# Designing a minibinder for an Lrp/AsnC family regulator

The target, an Lrp/AsnC family transcriptional regulator from an unclassified Phenylobacterium, is shown in whole or in part: MRQSGSRRLSGSGEDALRRVLAGRREGRIRDLPDLSGLDARAVRKRLSVMRHDGTATWSAVFVPAKVGRPVEAISYVKLADPSRAGLRRFEAYCHEDGAVATAALVTGGYDYVLTGYFADVGAARTWQRELSLRPEVARVQQKIIQTRFGHALSGAPWF

The starting binder has 64 residues: MDFFEKQFEEVKDLLNEQERAHLKKIVKFFQQVPDPKGKKIAKELLLKMKEAVEKGDPTLNKLN

The two are predicted to dock like this:
């Protein structure tokens, strides 16, 4: 039944699994066999290969509103010290602050764009004010997300 | 060490480097959940995440 290595899996089986993973709004690995048409062992083997070669990775998905944080904010940050040491210090802070869901170094008039989830608008503003008071931060401009839409690309970015 | 960090420590060796960084970020987020009901839900979510990792089924359920 099994062919050499990956031939059958890289064919129709891989295409089906990729389509399922790319198109899901929600899902579980336990549902993949039924959705892809592959048996459970084939799904796990393919996922293991994909994790190993970097094509896929484990990630957790949850709804921030269900844990008391329904407000999403984007914060643009300009550093007071844009040296390499200043960038490293700010990025280390971003890694440690649970309110920072994502952070990106960007081009333009600001240095970073951060996203975060908060209990309410007041909490977001308080966090923004505290961020603005950090010595490495020159300016913060915060925007509250009113509507978010769209779908992640296949192979979804990571966090 | 609080509840969230303990759960991370118990499963971190089952995760690769990127997966550990991801779960650690989730832990930091849950530690900052402000209300008791939200904190309870966060604990339940992390236990489900831990169970999925331990069973070799690391994709997590969405909370509805």
């Amino acid at each position: 039944m099994r062919q050499s290595g990956s031939r059958r899996l890289s064919g129709s089986g891989e295409d089906a699994l990729r389509r399922v993973l790319a198109g899901r709004r929600e899902g579980r690995i336990r549902d993949l066999p039924d959705l892809s048409g592959l048996d459970a062992r084939a799904v796990r083997k393919r996922l293991s290969v994909m994790r190993h070669d970097g094509t896929a990775t484990w990630s957790a998905v949850f709804v921030p509103a269900k844990v008391g944080r329904p407000v999403e904010a984007i914060s643009y940050v300009k550093l007071a010290d844009p040296s390499r040491a200043g960038l490293r210090r700010f990025e280390a802070y971003c890694h440690e602050d649970g309110a920072v869901a994502t952070a990106a170094l960007v081009t333009g008039g600001y240095d970073y764009v951060l996203t975060g989830y908060f209990a309410d608008v007041g909490a977001a503003r308080t966090w923004q004010r505290e961020l603005s008071l950090r010595p490495e931060v020159a300016r913060v401009q915060q925007k509250i997300i009113q509507t978010r839409f769209g779908h992640a690309l296949s192979g979804a970015p990571w966090f | 060490m609080d509840f969230f960090e303990k759960q991370f420590e118990e499963v971190k060796d089952l995760l690769n480097e990127q997966e550990r960084a991801h779960l650690k970020k989730i832990v930091k987020f849950f530690q900052q959940v402000p209300d008791p009901k939200g904190k309870k839900i966060a604990k339940e979510l992390l236990l489900k995440m831990k169970e999925a990792v331990e069973k070799g089924d690391p994709t997590l359920n969405k909370l509805n």

The site includes a target strand running from Ala56 to Trp58, the loop that follows it, and helices bearing Arg18, Leu21, Leu47 and Arg51. Further loops and helices around Ile29, Val67 and Glu96 complete it.

Every structure and binding verdict here comes from computation, not experiment. Each trial mutates the best design so far, called the reference. The first reference is the starting binder, which has no reliably modelled pose.

## The binder's strand and its neighbouring helices

Trial 1 makes p.Asn61Ile in the binder's C-terminal strand, where asparagine has no assignable contacts. True or false: this variant is predicted to outperform the reference in binding. True, it comes out ahead and becomes the reference. Ile61 rests against target Leu47 and Arg51. A branched hydrocarbon probably suits the leucine and the arginine's nonpolar stem better than an amide does.

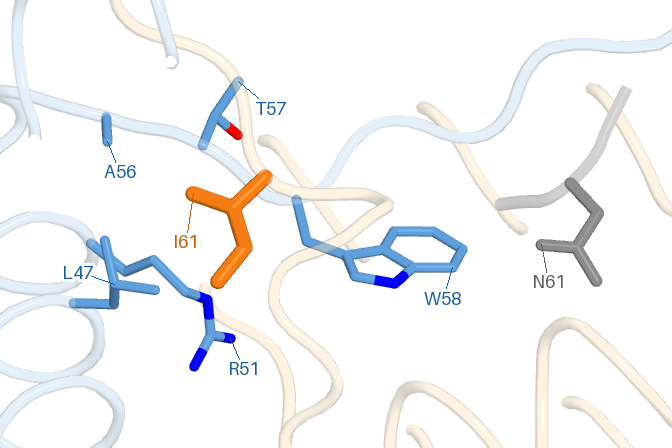
Binder p.Asn61Ile near target Leu47, Arg51 and Trp58, with the old binder laid onto the new pose; in all close-ups the old side chain is gray, the new one orange and target residues blue. The close-ups each come from a single predicted structure, whose polar contacts are dashed; the text goes by what most predictions agree on, which may be fewer bonds.

Trial 2 pairs p.Gln18Tyr in the second helix with p.Lys55Leu in the third. Gln18 grazes target Thr57, and the Lys55 backbone hydrogen-bonds to target Arg44. Do these mutations compromise predicted recognition? Yes, and the reference stays. The variant has no dependable pose, so contacts cannot show which mutation is responsible.

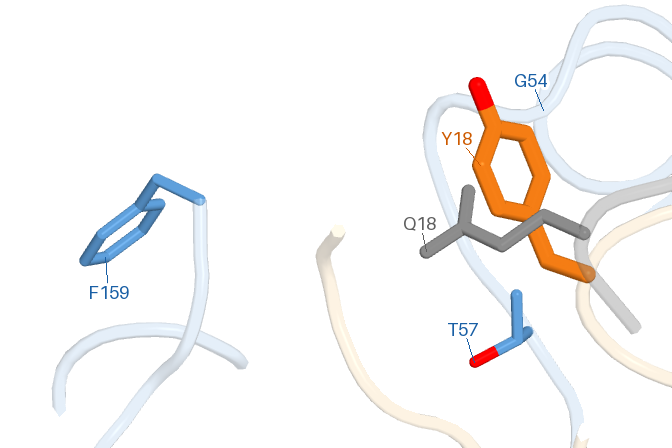
Binder p.Gln18Tyr with target Gly54, Thr57 and Phe159.

Trial 3 combines two loop mutations, p.Pro34Glu and p.Leu60Ile. Pro34 brushes target Ala119, while Leu60 lies against target Trp58 and forms a backbone hydrogen bond with target Ser59. Does the pair weaken or strengthen the modelled grip? It strengthens it greatly, and both mutations are carried forward.

Glu34 has no lasting contact. Ile60 keeps the backbone bond but now meets target Glu26 and Val61. Binder Ile61 also reaches target Leu21, and the binder's backbone bond to target Arg69 passes from Phe29 to Gln32, although some C-terminal contacts go. The binder may be better seated overall, but neither mutation can be credited alone.

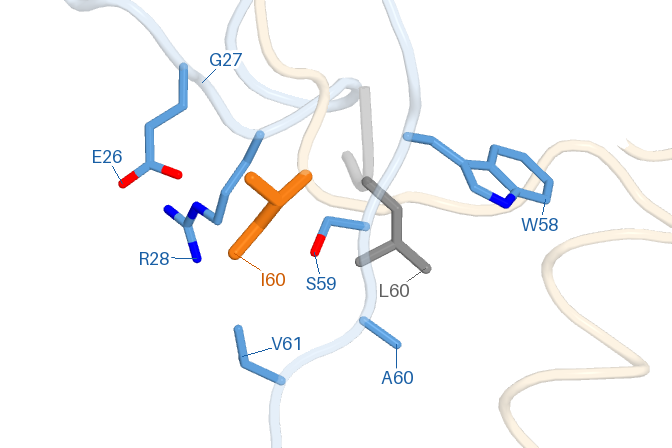
Binder p.Leu60Ile with target Glu26, Trp58, Ser59 and Val61.

Trial 4 makes p.Glu19Met and p.Ile61Ala. Glu19, in the second helix, forms a salt bridge with target Arg51, touches Thr57 and Trp58, and hydrogen-bonds to the Trp58 backbone. Ile61 fills a patch that includes target Leu21, Ile29, Leu47 and Arg51. Where does this variant stand in predicted binding? Behind the reference.

Met19 keeps the packing but neither polar interaction, and Ala61 only skims target Ser59 and Val61. The pose shifts, breaking the backbone bonds that binder residues 60 and 62 make with the target. Lost charge and lost bulk could both contribute.

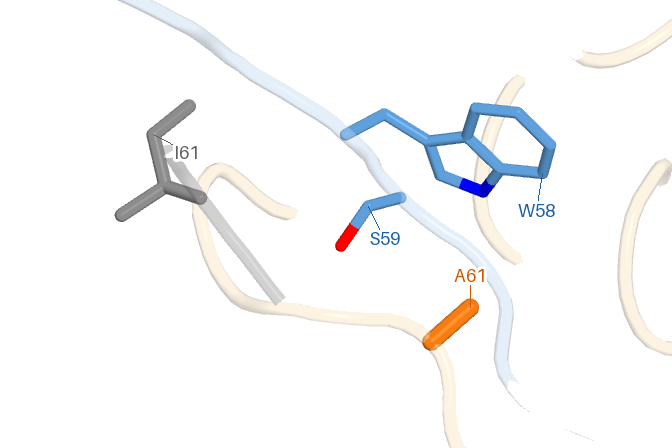
Binder p.Ile61Ala with target Trp58 and Ser59, the old binder laid onto the new pose.

Trial 5 brings p.Ile26Ala and p.Lys62Ser. Ile26, in the second helix, leans on target Phe62. The strand's Lys62 touches target Glu26 and Ser59 and pairs backbones with Thr57. Is the pair expected to improve binding, or is it a liability? It is a predicted liability. Ser62 retains only the backbone bond, and Ala26 scarcely reaches the phenylalanine. Shortening both side chains probably leaves too little surface in contact.

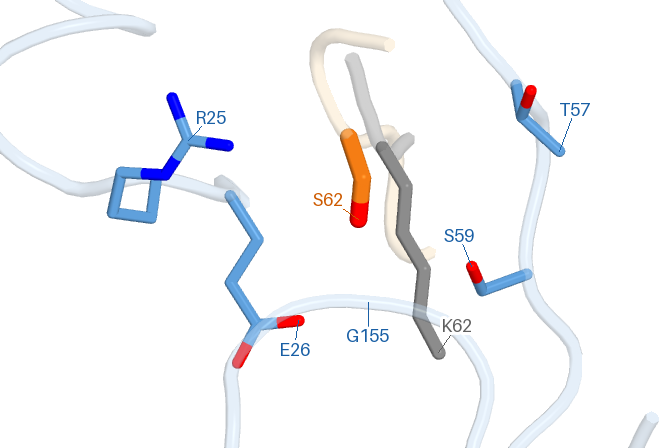
Binder p.Lys62Ser with target Glu26, Thr57 and Ser59.

Trial 6 makes p.Leu14Val in the first helix and p.Ala52Val in the third. The Leu14 backbone hydrogen-bonds to target Arg51, whereas Ala52 has no regular partner. Is this variant worth pursuing? No, it is predicted to bind worse.

Val14 keeps the bond and Val52 grazes target Trp58, but binder Ile61 loses target Leu21 and binder Asn64 stops packing on target Thr55 and Ala56. Valine is a modest helix former, so the binder's own fold may be slightly disturbed.

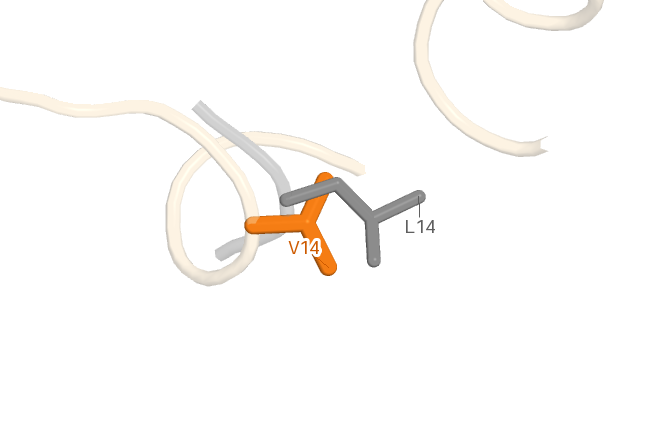
Binder p.Leu14Val, with no target residue near enough to draw.

## The loop and strand beside target Trp58

Trial 7 changes adjacent loop residues with p.Thr59Asn and p.Ile60Phe. Thr59 shares a backbone bond with target Ile29, and Ile60 touches target Glu26 and Val61 while bonding to Ser59. True or false: this variant would beat the reference in modelled binding. True, and both mutations join the reference.

Asn59 packs against target Ile29 in place of the backbone bond. Phe60 keeps the Ser59 bond and settles on target Trp58 and Ala60. Binder Pro58 gains target Leu47 and binder Leu63 gains Arg18, though Ile61 gives up Leu21. A phenyl ring plausibly complements the broad tryptophan surface, but this trial cannot separate the two mutations.

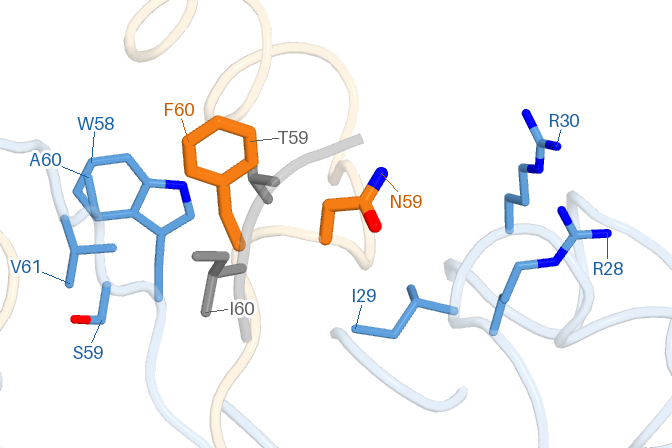
Binder p.Ile60Phe and p.Thr59Asn with target Ile29, Trp58, Ser59 and Ala60.

Trial 8 makes p.Leu63Asn at a strand position nestled against target Arg18, Leu21 and Ala22. Does it compromise recognition in the model? Yes, severely. Asn63 finds no stable partner, binder Phe60 loses its bond to target Ser59, and binder Ile61 leaves target Leu47 and Arg51. Leucine seems to pin the strand to a largely nonpolar patch that an amide cannot hold.

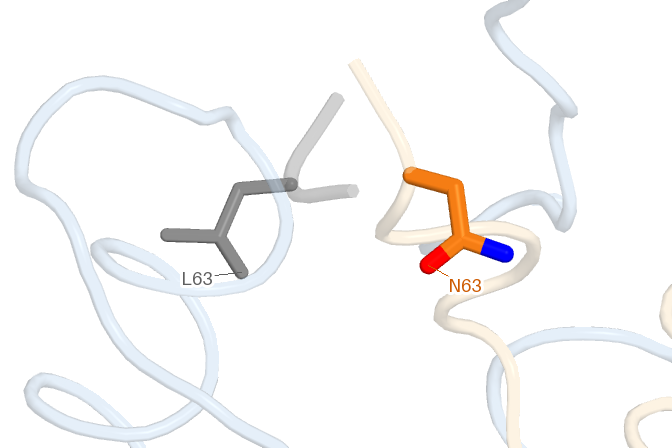
Binder p.Leu63Asn, the old binder laid onto the new pose, with no target residue near enough to draw.

Trial 9 combines p.Met49Phe in the third helix with p.Phe60Ile. Both original residues contact target Trp58 and Ala60, and Phe60 also bonds to Ser59. Is the grip expected to weaken or strengthen? The prediction is that it weakens.

Phe49 touches target Ser59 and Ala60, while Ile60 touches Arg28 and Ser59 and keeps its backbone bond. Neither covers Trp58, which binder His22 and Leu23 also leave. Although binder Pro58 moves onto the tryptophan, the reduced coverage is a likely cost.

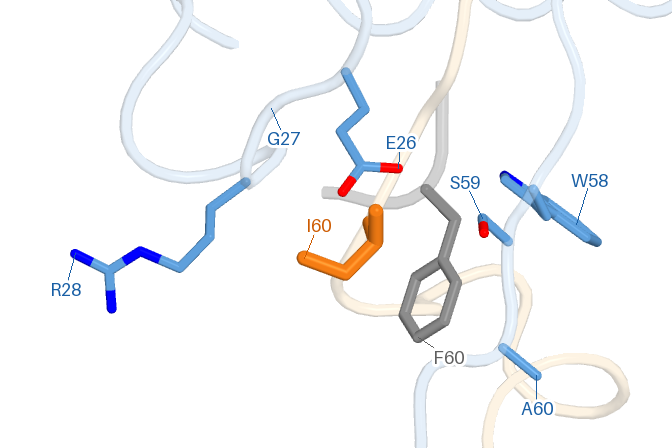
Binder p.Phe60Ile with target Arg28, Trp58, Ser59 and Ala60.

Trial 10 makes p.Phe60Ile alone, replacing the ring that lies on target Trp58 and Ala60. Where does the model place this variant for binding? Behind the reference.

Ile60 keeps the backbone bond and spreads over target Glu26, Gly27, Arg28, Ser59 and Val61, but misses the tryptophan. Binder Pro58 loses target Leu47, and binder Leu63 loses Arg18. This isolates a preference for phenylalanine over isoleucine, and suggests that touching more residues matters less than fitting the aromatic surface.

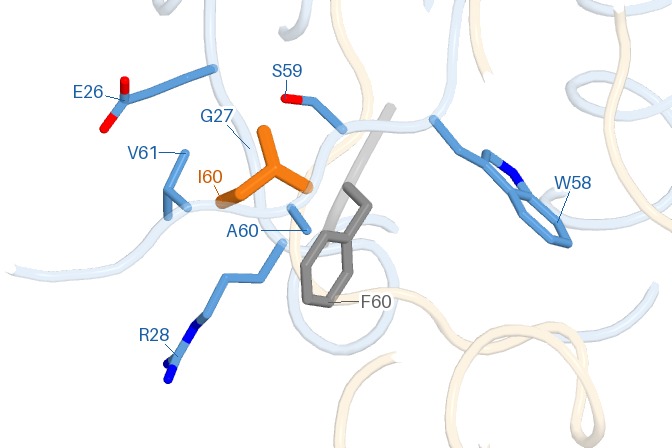
Binder p.Phe60Ile with target Glu26, Arg28, Trp58 and Val61.

Trial 11 joins p.Met49Phe and p.Leu63Asn. Met49 contacts target Trp58 and Ala60, and Leu63 contacts target Arg18, Leu21 and Ala22. Do they help predicted binding or hinder it? They hinder it badly.

Phe49 keeps methionine's partners and adds target Phe62, but Asn63 has none. The pose shifts, and binder Phe60 loses target Trp58, Ser59 and Ala60. Since p.Leu63Asn is so costly alone, it could account for the drop, leaving the effect of Phe49 uncertain.

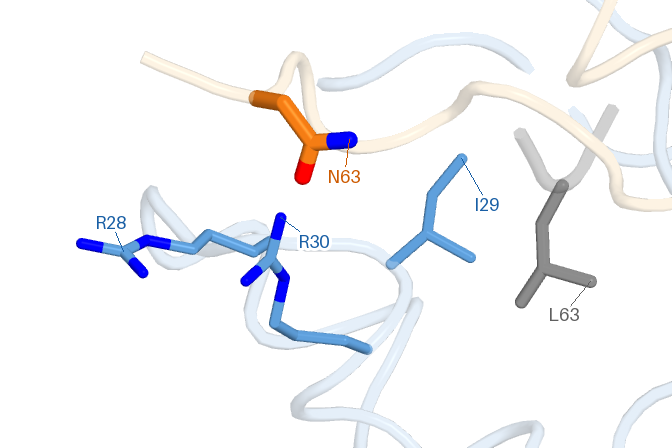
Binder p.Leu63Asn with target Arg28, Ile29 and Arg30, the old binder laid onto the new pose.

Trial 12 pairs p.Asn16Pro, in the loop before the second helix, with p.Phe60Ile. Asn16 lightly touches target Arg51, and Phe60 sits on target Trp58 and Ala60. Does this variant merit following up? No, its computed binding is poorer.

Pro16 packs against target Arg51 and His52, and Ile60 against Glu26, still bonded to Ser59. Binder Leu14 loses its Arg51 bond and binder Leu15 loses Trp58. Removing the phenyl ring is already unfavourable alone, so proline's share is unclear.

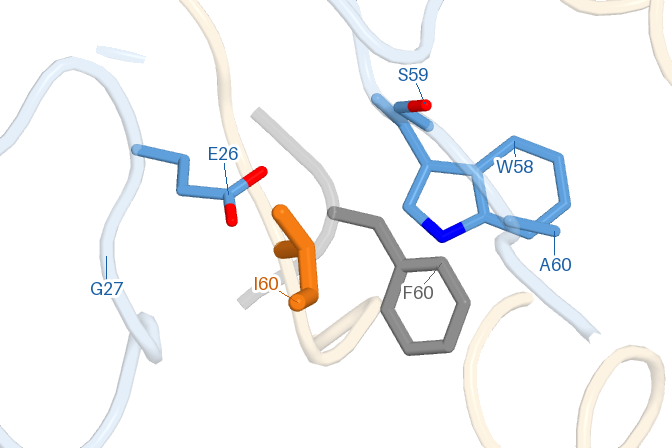
Binder p.Phe60Ile with target Glu26, Trp58, Ser59 and Ala60.

## Around target Arg51

Trial 13 makes p.Ala42Arg and p.Ile61Pro. Ala42, in the third helix, meets target Val67, and Ile61 lies against target Leu47, Arg51 and Trp58. True or false: the model expects this variant to bind better than the reference. False, it falls far behind and has no trustworthy pose. Proline lacks a backbone NH and fits strands poorly, while arginine brings bulk and charge to a nonpolar contact. Either could be responsible.

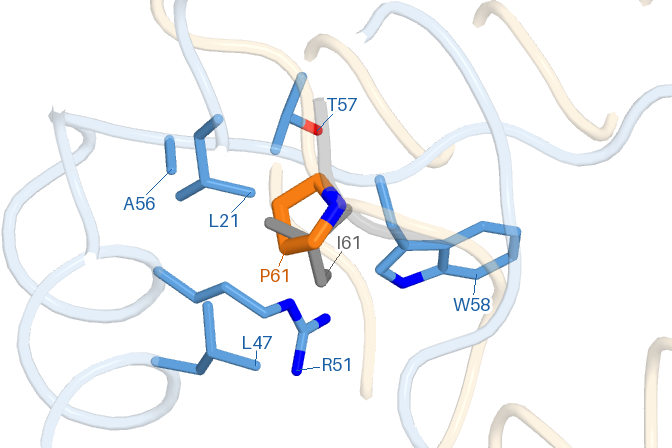
Binder p.Ile61Pro with target Leu21, Leu47, Arg51 and Trp58.

Trial 14 combines p.Asn16Pro with p.Arg20Gln in the second helix. Asn16 grazes target Arg51, and Arg20 makes no consistent contact. Is predicted recognition compromised? Yes, it declines. Pro16 meets target Arg51 and His52, Gln20 remains without a partner, and binder Leu15 slips off target Trp58. These small contact changes do not clearly explain the result.

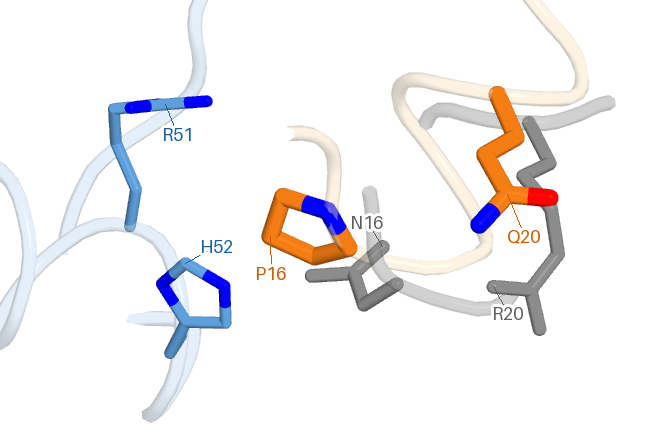
Binder p.Asn16Pro and p.Arg20Gln with target Arg51 and His52.

Trial 15 makes p.Asn16Pro alone, at the residue that skims target Arg51. Does it loosen or tighten the modelled grip? It loosens it. Pro16 touches target His52, while three binder contacts vanish: Leu14 with target Arg51, Pro58 with target Leu47, and Phe60 with target Trp58. The lost contacts vary among the Pro16 variants, but each gives up one at Trp58. The rigid ring may constrain this loop unfavourably.

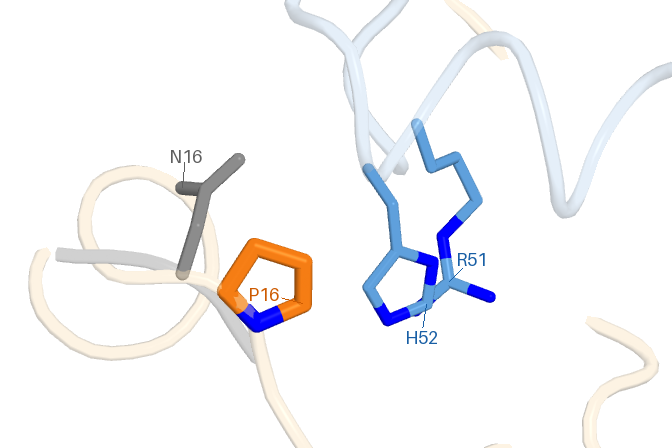
Binder p.Asn16Pro with target Arg51 and His52.

Trial 16 combines p.Phe60Ile and p.Leu63Asn, replacing the residues that cover target Trp58 and Ala60 and target Arg18, Leu21 and Ala22, respectively. Where does the variant rank in predicted binding? Far behind the reference.

Ile60 touches only target Val61 and loses its backbone bond, while Asn63 moves to target Phe62 and Lys66. Binder Ile61 leaves target Leu47 and Arg51. The strand appears to be displaced, consistent with the cost of each mutation alone.

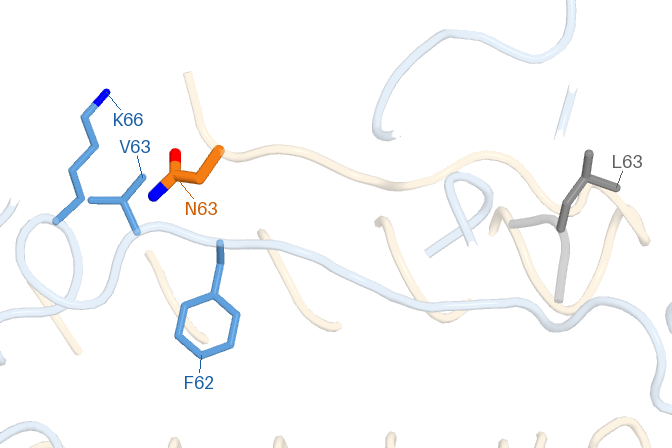
Binder p.Leu63Asn with target Phe62, Val63 and Lys66, the old binder laid onto the new pose.

Trial 17 makes p.Glu19Tyr. Glu19 forms the salt bridge with target Arg51, touches Thr57 and Trp58, and bonds to the Trp58 backbone. Does the mutation improve computed binding, or is it a liability? It is a large predicted liability.

Tyr19 packs on all three residues and hydrogen-bonds to the backbones of target Ala56 and Trp58, but cannot form a salt bridge. Binder Leu14 loses its Arg51 bond, and binder Leu15 and Met49 lose Trp58. As with the Met19 variant, packing seems unable to replace the charge, and here the larger ring may also crowd its neighbours.

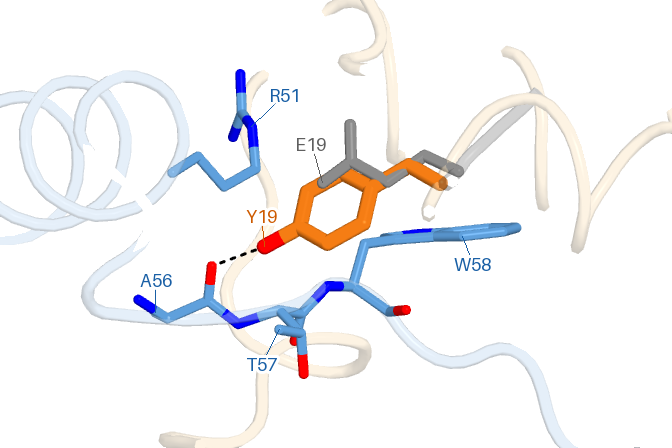
Binder p.Glu19Tyr with target Arg51, Ala56, Thr57 and Trp58.

## What this target wants

The best design overall comes from trial 7 and carries p.Pro34Glu, p.Thr59Asn, p.Leu60Phe and p.Asn61Ile relative to the start. It has a confidently modelled interface and is predicted to bind far better than the starting binder.

Its sequence is: MDFFEKQFEEVKDLLNEQERAHLKKIVKFFQQVEDPKGKKIAKELLLKMKEAVEKGDPNFIKLN

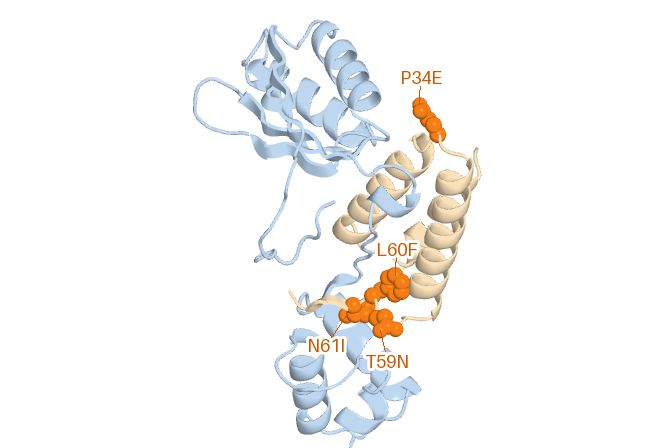
The final complex, with the target pale blue, the binder pale orange and the side chains that differ from the start as orange spheres.

The predictions favor a binder strand held by backbone bonds to target Thr57 and Ser59 and anchored by large nonpolar side chains. Single mutations support phenylalanine at binder position 60 against target Trp58, isoleucine at 61 against Leu47 and Arg51, and leucine at 63 against Arg18, Leu21 and Ala22. They also favor glutamate at 19, opposite target Arg51.

Other contacts have less direct support. Binder Leu15, His22, Leu23, Met49 and Val53 surround target Trp58, and binder Ile26, Phe29 and Phe30 meet target Phe62. Binder Val33, Ile41 and Ala42 cover target Val67, while binder Lys25, Lys28 and Gln32 supply polar contacts along target Cys94 to Val100. Binder Glu34 and Asn59 are never tested alone.

The predictions disfavor asparagine at binder positions 61 and 63, isoleucine in place of Phe60, tyrosine at 19 and proline at 16. Paired mutations also caution against alanine or proline at 61, and against shortening Ile26 and Lys62. New contacts elsewhere are not expected to make up for losing the nonpolar anchors or the salt bridge to target Arg51.